Our target is the plasmid stabilization protein from Verrucomicrobiales, possibly just one domain of it, and our binder is a nanobody of 117 residues. Everything I describe, structures and binding outcomes alike, is computed from models, and nobody has yet tested any of it at the bench.

Here is the target: MSKDKLPFRLHPEADREAIAATKWITEDDPYQGSLFKDALTSAIRKAQEQWTIYRVFDGEYRKIRVGKFTYAIIFRVQNEEIQILAVMHLHRKPGYWKERSETWSE

And here is the nanobody we start from: QVQLVESGGGLVQAGGSLRLSCAASGITISKNDMAWYRQDPGKQRALVARIIRIGITDYDDSVKGRFTISRDNAKNTVHLQMNSLKPEDTAVYYCNAFDIDTGEDYWGQGTQVTVSS

Computed backbone of the complex, before any changes:
């Protein structure tokens, strides 16, 4: 089987985190806000295309840093899709997203 | 009641362009993930292009660089600009809205795109 790009979904709380992070950064510097969106897009694409190179930690979770920013996407691969559980600020304690993975229907 | 109405399909020669439009009512497109899917006879619908709520776009590799999805929030309308069309792009194209909070999908009735060689 050839390796293909997997589709992705954001958990509703991860979507809200991405919006909040983008808004916070944009309010400080609109140019940095646009760079953050680009970096987030790139991190998601890396998960979609190359997820196997990002080592699993703490069960089935993987992470990719969002460019130079103090954020990472936290994701798992299930049902042949990239499930993004968090857009986490790196100063937060890891693991708060686990409830999301347990309660995320479908 | 949510309604998605596609328009802009038709017959075009290879190398040409089309602009598909999806007029939405009953939902606000900026609060949903919006997408275009295609369906070939006997196959399941396949994602062509998507713009998620925060504005990040996602394209099938076969259309990247040729197709562009966009939103016009003021008109509550989503577009798919289709350039450099190929016979392989021939399909029924469907507008999709996905409510990330409820998990509900909404679909239009589709518009035919036919690309002649």
């Amino acid at each position: 089987m050839s390796k293909d790009k997997l589709p992705f979904r954001l958990h509703p709380e991860a979507d809200r985190e991405a919006i909040a992070a983008t808004k916070w950064i944009t309010e400080d510097d609109p140019y940095q806000g646009s760079l953050f969106k680009d970096a987030l897009t790139s991190a998601i694409r890396k998960a979609q295309e190359q997820w196997t190179i990002y080592r699993v930690f703490d069960g089935e979770y993987r992470k990719i840093r969002v460019g130079k920013f103090t954020y990472a996407i936290i994701f798992r691969v299930q049902n042949e899709e990239i499930q993004i559980l968090a857009v986490m600020h790196l100063h937060r304690k890891p693991g708060y997203w686990k409830e999301r993975s347990e309660t995320w229907s479908e | 009641q949510v309604q998605l109405v596609e328009s802009g399909g038709g017959l075009v020669q290879a190398g040409g362009s089309l602009r598909l439009s999806c007029a939405a009512s009953g939902i606000t497109i900026s609060k949903n993930d919006m997408a275009w899917y295609r369906q070939d006879p006997g196959k399941q619908r396949a994602l062509v292009a998507r713009i998620i709520r925060i504005g990040i776009t996602d394209y099938d590799d076969s259309v990247k660089g040729r197709f562009t999805i966009s939103r016009d929030n003021a008109k509550n309308t989503v577009h798919l600009q289709m350039n450099s069309l190929k016979p392989e792009d021939t399909a029924v194209y469907y507008c999709n809205a996905f409510d990330i909070d409820t998990g509900e999908d909404y679909w239009g009735q589709g518009t035919q795109v036919t690309v002649s060689s």

I number both chains sequentially from their first residue, so these are not the usual antibody scheme numbers.

Let's see how the starting design sits. Most of the modelled contact comes from CDR2. R50 hydrogen-bonds through its side chain to the backbone of the target's F8 and packs against that residue, and I52 rests on the target's F8 and L10. R53 forms a salt bridge with the target's D15, although the target's R16, also positive, is close by. I54 packs on A18 and I19 of the target and makes a backbone hydrogen bond to its K37, while I56 lies on L40 and T41. Towards the end of the loop, D58 pairs with the target's K5 and touches F8, and Y59 gives K5 a backbone hydrogen bond. Just beyond, in the framework, D61 also pairs with K5, with the target's E49 an unfriendly neighbour, and K64 sits near the target's R45, like charge facing like. CDR3 adds I100, packed on L10, P12 and D15, and D101, in a salt bridge with R16. So we have greasy contacts with charged pairs around them. Try to call each mutant before I give you the answer.

The first mutant is R53E, in CDR2. In the baseline, R53 holds the target's D15 through a salt bridge, with R16 nearby. The verdict on R53E is sharply reduced binding, as predicted. The model settles on no reliable pose, so there are no new contacts to read. The likely reason is charge: glutamate is negative, and it would face D15 where a positive partner used to be. The baseline stays as it was.

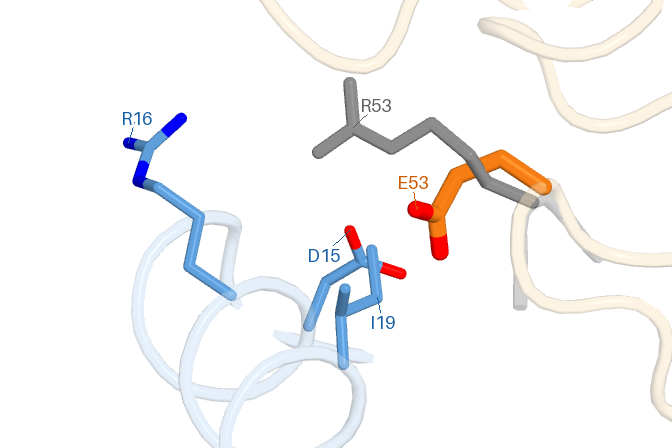
R53E laid onto the earlier design's pose, with the old side chain in gray, the new one in orange, and the target's D15, R16 and I19 in blue. Throughout, dashed lines are the polar contacts of just the one model drawn; some don't hold up in repeat predictions, and the text doesn't count them.

Next comes D58Y, also in CDR2. D58 pairs with the target's K5 and packs on F8. The substitution is predicted to render the binder far less potent at binding the target. Again the model offers no trustworthy placement for the new side chain. Tyrosine is aromatic and might have suited F8, but it is much bulkier and carries no negative charge for K5, which probably costs more than the ring can return. We keep the starting design.

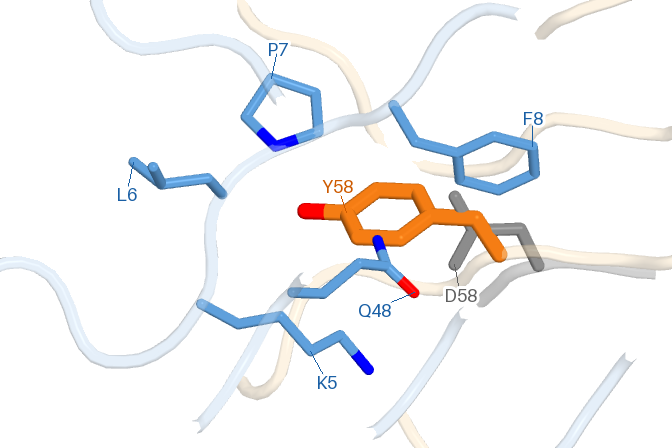
D58Y, with the target's K5, L6, P7, F8 and Q48 around it.

Now a subtle one, I52L. I52 packs on the target's F8 and L10, and leucine has the same atoms in a different branching pattern. Should I52L be made, recognition of the target is predicted to improve. In the model L52 still packs on F8, but the contact with L10 is no longer there. Counting neighbours therefore doesn't explain the gain; perhaps the different shape simply suits F8 better. L52 goes into the baseline.

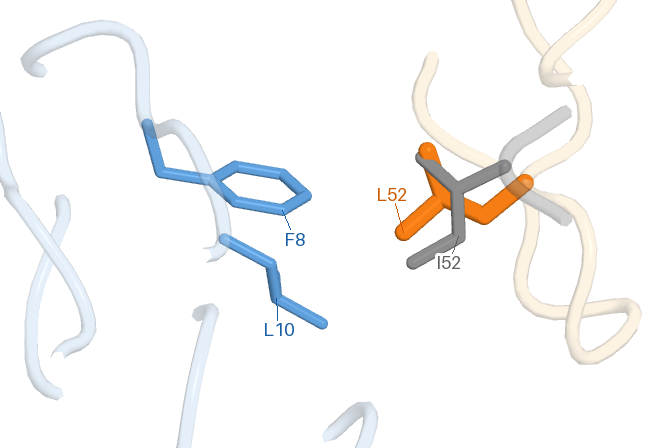
I52L, beside the target's F8 and L10.

On that new baseline we try a double mutant, D58E/I100L. D58 has its salt bridge to K5 and its contact with F8; I100, in CDR3, packs on the target's L10, P12 and D15. The predicted verdict on D58E/I100L is severely reduced binding, with no dependable pose for either residue. Glutamate keeps the charge but is longer, so reach may matter at 58 as well as sign. The two substitutions came together, though, and we can't say which one does the harm. The baseline holds.

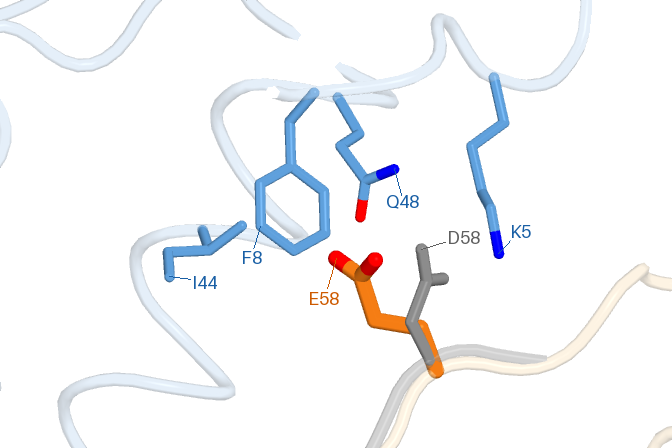
D58E laid onto the earlier design's pose, near the target's K5, F8, I44 and Q48.

The next mutant is R50V/I100R. It removes the arginine that hydrogen-bonds to the backbone of F8 and packs on it, and it puts an arginine where I100 packs on L10, P12 and D15. R50V/I100R is expected to render the binder far less potent at binding the target. The model can't place the interface with confidence. Valine has no polar group to replace the lost hydrogen bond, and arginine brings charge to a partly greasy patch, so either change could hurt. We carry neither forward.

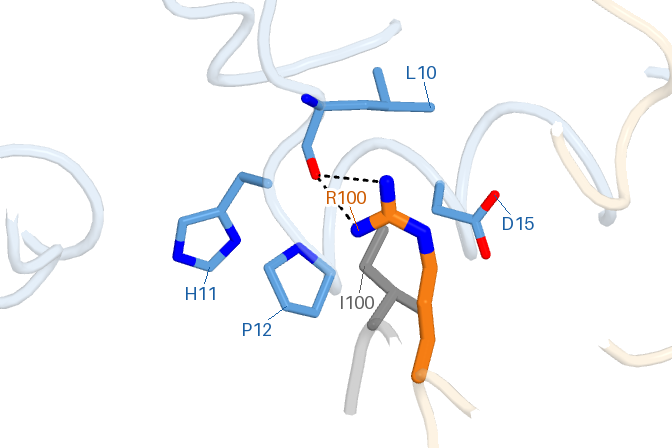
I100R, with the target's L10, H11, P12 and D15.

Then R53I/I100T. In the current baseline R53 still pairs with D15 near R16, and it now packs on the target's I19 too; I100 keeps its contacts with L10, P12 and D15. Should R53I/I100T be made, recognition of the target is predicted to deteriorate badly. No clear pose emerges. Isoleucine might like I19 but can't pair with D15, while threonine is smaller and more polar than the residue it replaces. Their shares of the loss remain unknown, and the baseline is unchanged.

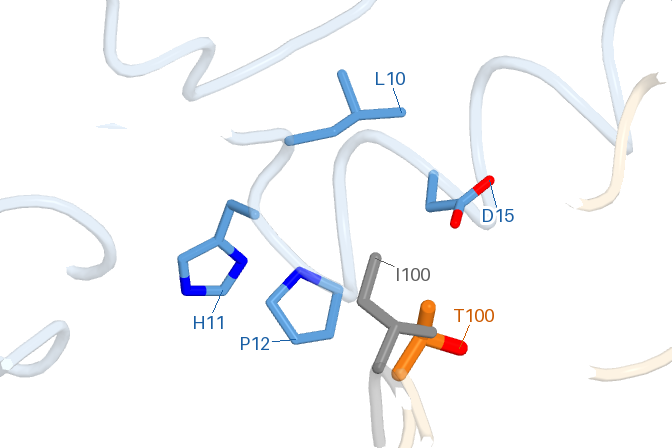
I100T, facing the target's L10, H11, P12 and D15.

What if we keep the positive charge at 53? That is R53K/I56V. R53 has the contacts I just described, and I56 sits in loose touch with the target's K37, L40, T41 and I44. The verdict on R53K/I56V, again a prediction, is heavily reduced binding. We get no reliable pose. Lysine could in principle still pair with D15, so positive charge alone may not be enough at 53. Equally, the smaller valine at 56 may be giving up contact. This mutant can't separate the two, and we go back to the baseline.

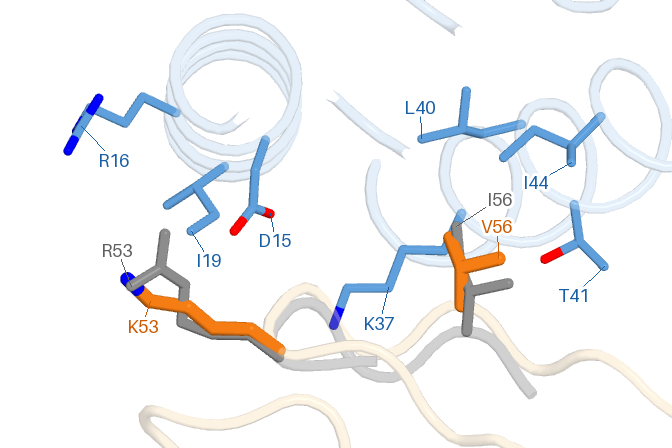
R53K and I56V, among the target's D15, R16, I19, K37, L40, T41 and I44.

Another pair at familiar positions: R53S/I100L. The arginine's link to D15 and its contact with I19 are at stake, along with I100's packing on L10, P12 and D15. R53S/I100L is predicted to render the binder far less potent at binding the target. Here too the pose is unresolved. Serine is small and uncharged, so it can supply neither the salt bridge nor much packing, which is a plausible cause, though leucine at 100 may contribute. The baseline stands.

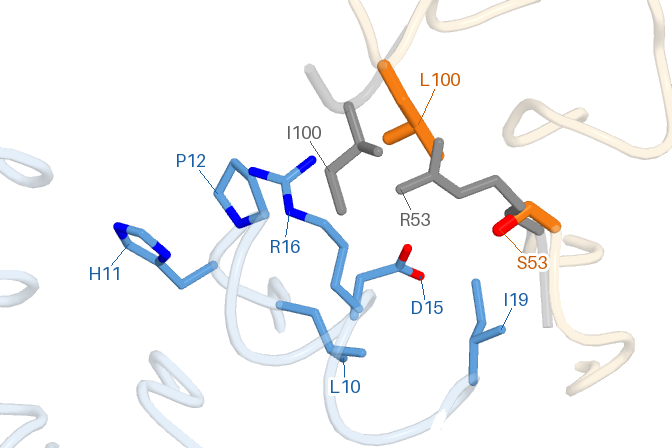
R53S and I100L laid onto the earlier design's pose, by the target's L10, H11, P12, D15, R16 and I19.

Now we swap two greasy shapes at once, L52I/I54L. L52 packs on F8; I54 packs on A18 and I19 and makes its backbone hydrogen bond to K37. Should L52I/I54L be made, recognition of the target is predicted to deteriorate markedly. This time the model does show the contacts, and they look fine: I52 still packs on F8, and L54 keeps everything I54 had and adds the target's T22. So the contacts don't explain the drop, and I'd leave it there. Neither substitution is kept.

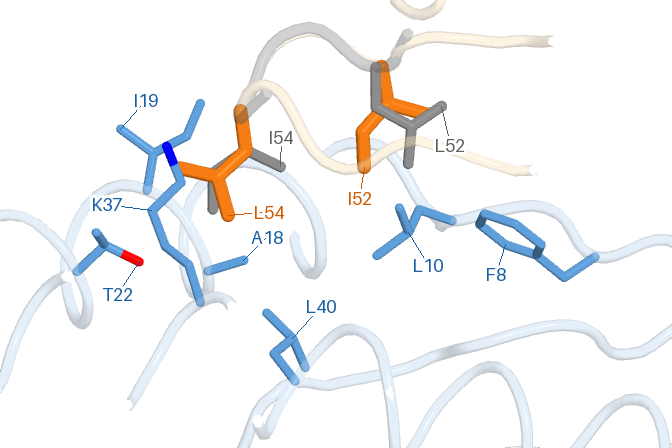
L52I and I54L, with the target's F8, L10, A18, I19, T22, K37 and L40.

The next mutant is I54V/G103R. I54 has the contacts we just saw, and G103, in CDR3, has no lasting contact with the target. The predicted verdict on I54V/G103R is improved binding. V54 still packs on A18 and I19, but its backbone hydrogen bond to K37 is gone. R103 comes only marginally close to the target's E106. Opposite charges there may help a little, and the slimmer valine may fit well, but we can't divide the credit. Both substitutions join L52 in the baseline.

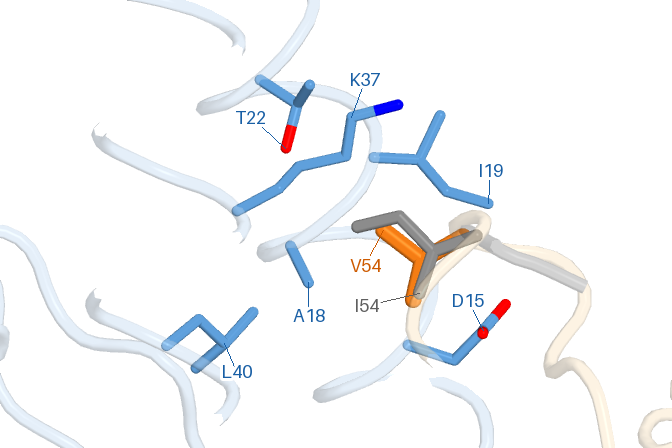
I54V, near the target's D15, A18, I19, T22, K37 and L40.

From here we try V54L/I100L. V54 packs on A18 and I19, and I100 on L10, P12 and D15. V54L/I100L is predicted to render the binder less potent at binding the target. L54 now holds only I19, having lost A18, and L100 keeps P12 and D15 but loses L10. Each leucine has given up a greasy neighbour, which probably accounts for some of the loss, though we can't say which matters more. V54 and I100 stay.

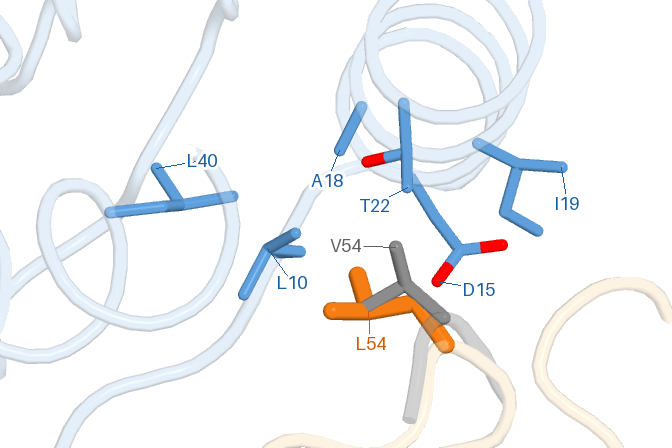
V54L, with the target's L10, D15, A18, I19, T22 and L40.

Next, R50Q/Y59W. R50 hydrogen-bonds to the backbone of F8 and packs on it; Y59 makes its backbone hydrogen bond to K5. Should R50Q/Y59W be made, recognition of the target is predicted to deteriorate greatly. W59 actually gains: it packs on T41 and R45 and adds a backbone hydrogen bond to R45. D58 picks up a salt bridge with R45 as well. But Q50 only grazes F8, and D61 loses K5 while sitting near the like-charged E49. The shorter, uncharged glutamine may be a poor stand-in for arginine, and the new contacts evidently don't compensate. The baseline remains.

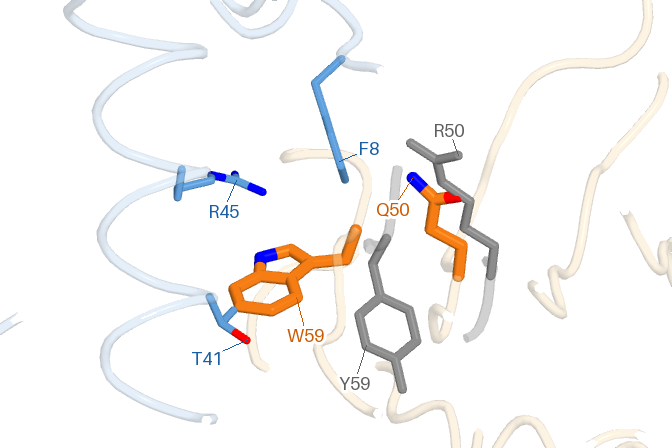
R50Q and Y59W, beside the target's F8, T41 and R45.

Then L52I/I56N. L52 packs on F8, and I56 packs on the target's L40. The verdict on L52I/I56N is strongly reduced binding, by prediction, and the pose is lost. Asparagine is polar, a poor match for the greasy side chain of L40, so it is a reasonable suspect, but L52I came with it. We return to the baseline.

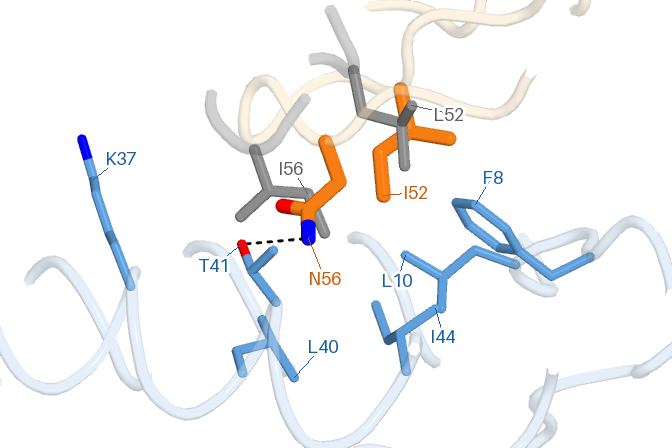
L52I and I56N, around the target's F8, L10, K37, L40, T41 and I44.

Here is L52I once more, now as L52I/D99N. L52 packs on F8; D99, in CDR3, makes no stable contact with the target. L52I/D99N is predicted to render the binder neither more nor less potent at binding the target. I52 moves its packing from F8 to L10, N99 still touches nothing, and I56 gains T41. One greasy contact seems to have been traded for others, which would fit a flat result. Without a gain, the baseline keeps L52 and D99.

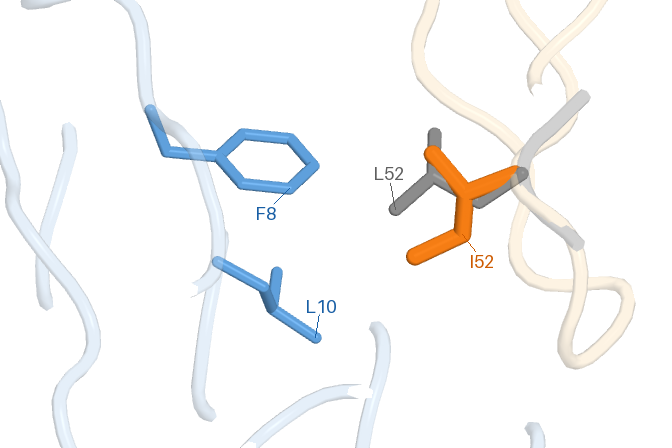
L52I, with the target's F8 and L10.

A single substitution next, F98Y in CDR3. F98 has no steady contact with the target. Should F98Y be made, recognition is predicted to continue essentially unaltered. Y98 makes no steady contact either; the one noted change is D61 coming close to the like-charged E49. An added hydroxyl that meets nothing on the target would be expected to do little. F98 stays.

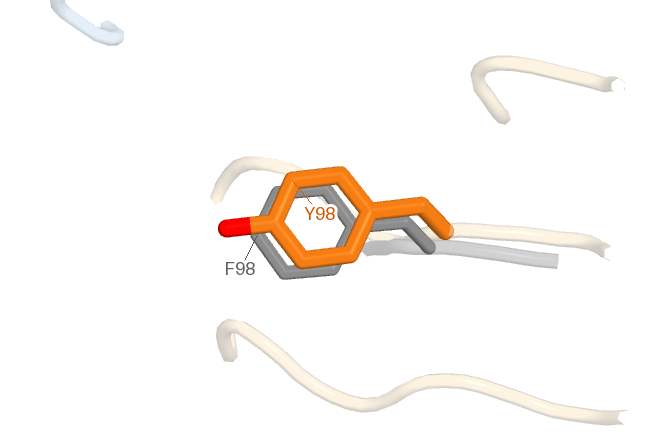
F98Y, where no target residue lies close enough to be drawn.

And now D33E/D99N. D33, in CDR1, sits near the target's D15, negative beside negative, and D99 is the same contact-free residue as before. The predicted verdict on D33E/D99N is improved binding. Yet E33 is still beside D15 with the same charge, and N99 still touches nothing. Elsewhere V54 gains T22, while I100 loses L10. Losing a negative charge at 99 might ease matters near D15, but the contacts don't really settle it, and the pair can't be split. Both go into the baseline.

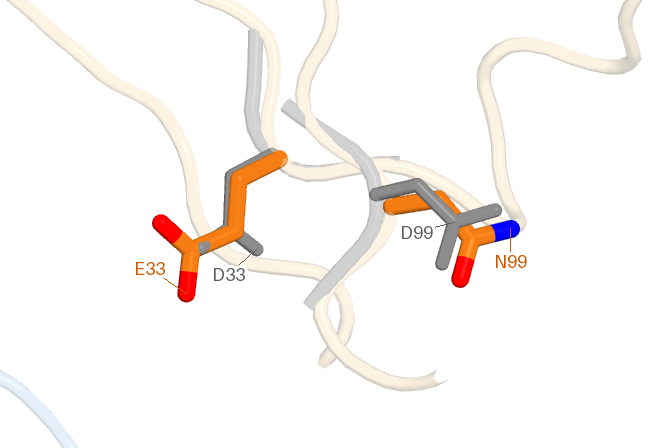
D33E and D99N, with no target residue close enough to be drawn.

That baseline is our overall best, carrying D33E, I52L, I54V, D99N and G103R: QVQLVESGGGLVQAGGSLRLSCAASGITISKNEMAWYRQDPGKQRALVARILRVGITDYDDSVKGRFTISRDNAKNTVHLQMNSLKPEDTAVYYCNAFNIDTREDYWGQGTQVTVSS

It is predicted to bind far better than the starting design, with a confidently modelled interface.

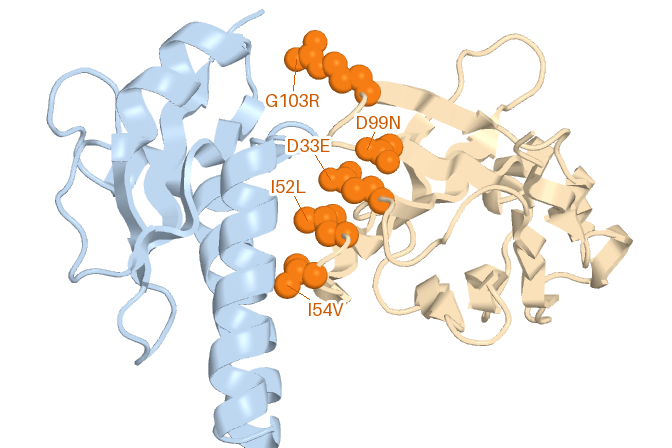
The whole final complex, target in pale blue and binder in pale orange, with the side chains that differ from the start as orange spheres.

So what does this target want from a binder, as far as the predictions go? They favor arginine at 53, facing D15 and I19: glutamate alone fails badly, and isoleucine, lysine and serine fail in company. They favor arginine at 50, holding F8, though both replacements there came with a partner. At 58 they favor a short acid near K5 and F8; tyrosine alone does poorly, and glutamate was only tried alongside I100L. In the final model D58 touches only F8, while D61 pairs with K5 and R45, so negative charge in this region still looks useful.

Between those charges, the target wants compact greasy side chains. Leucine at 52 helps on its own, but isoleucine costs nothing visible when paired with D99N, so that preference depends on context. Valine at 54 suits A18, I19 and T22, and both leucine mutants there lose out, always with a second change. Keep isoleucine at 56 over L40 and at 100 over P12 and D15; no replacement at either is predicted to help, though none was tested alone. What to avoid is a negative charge at 53, bulk at 58 and, more tentatively, polar or charged groups at 56 and 100. And don't trust contacts alone: some of these gains and losses have no explanation in them.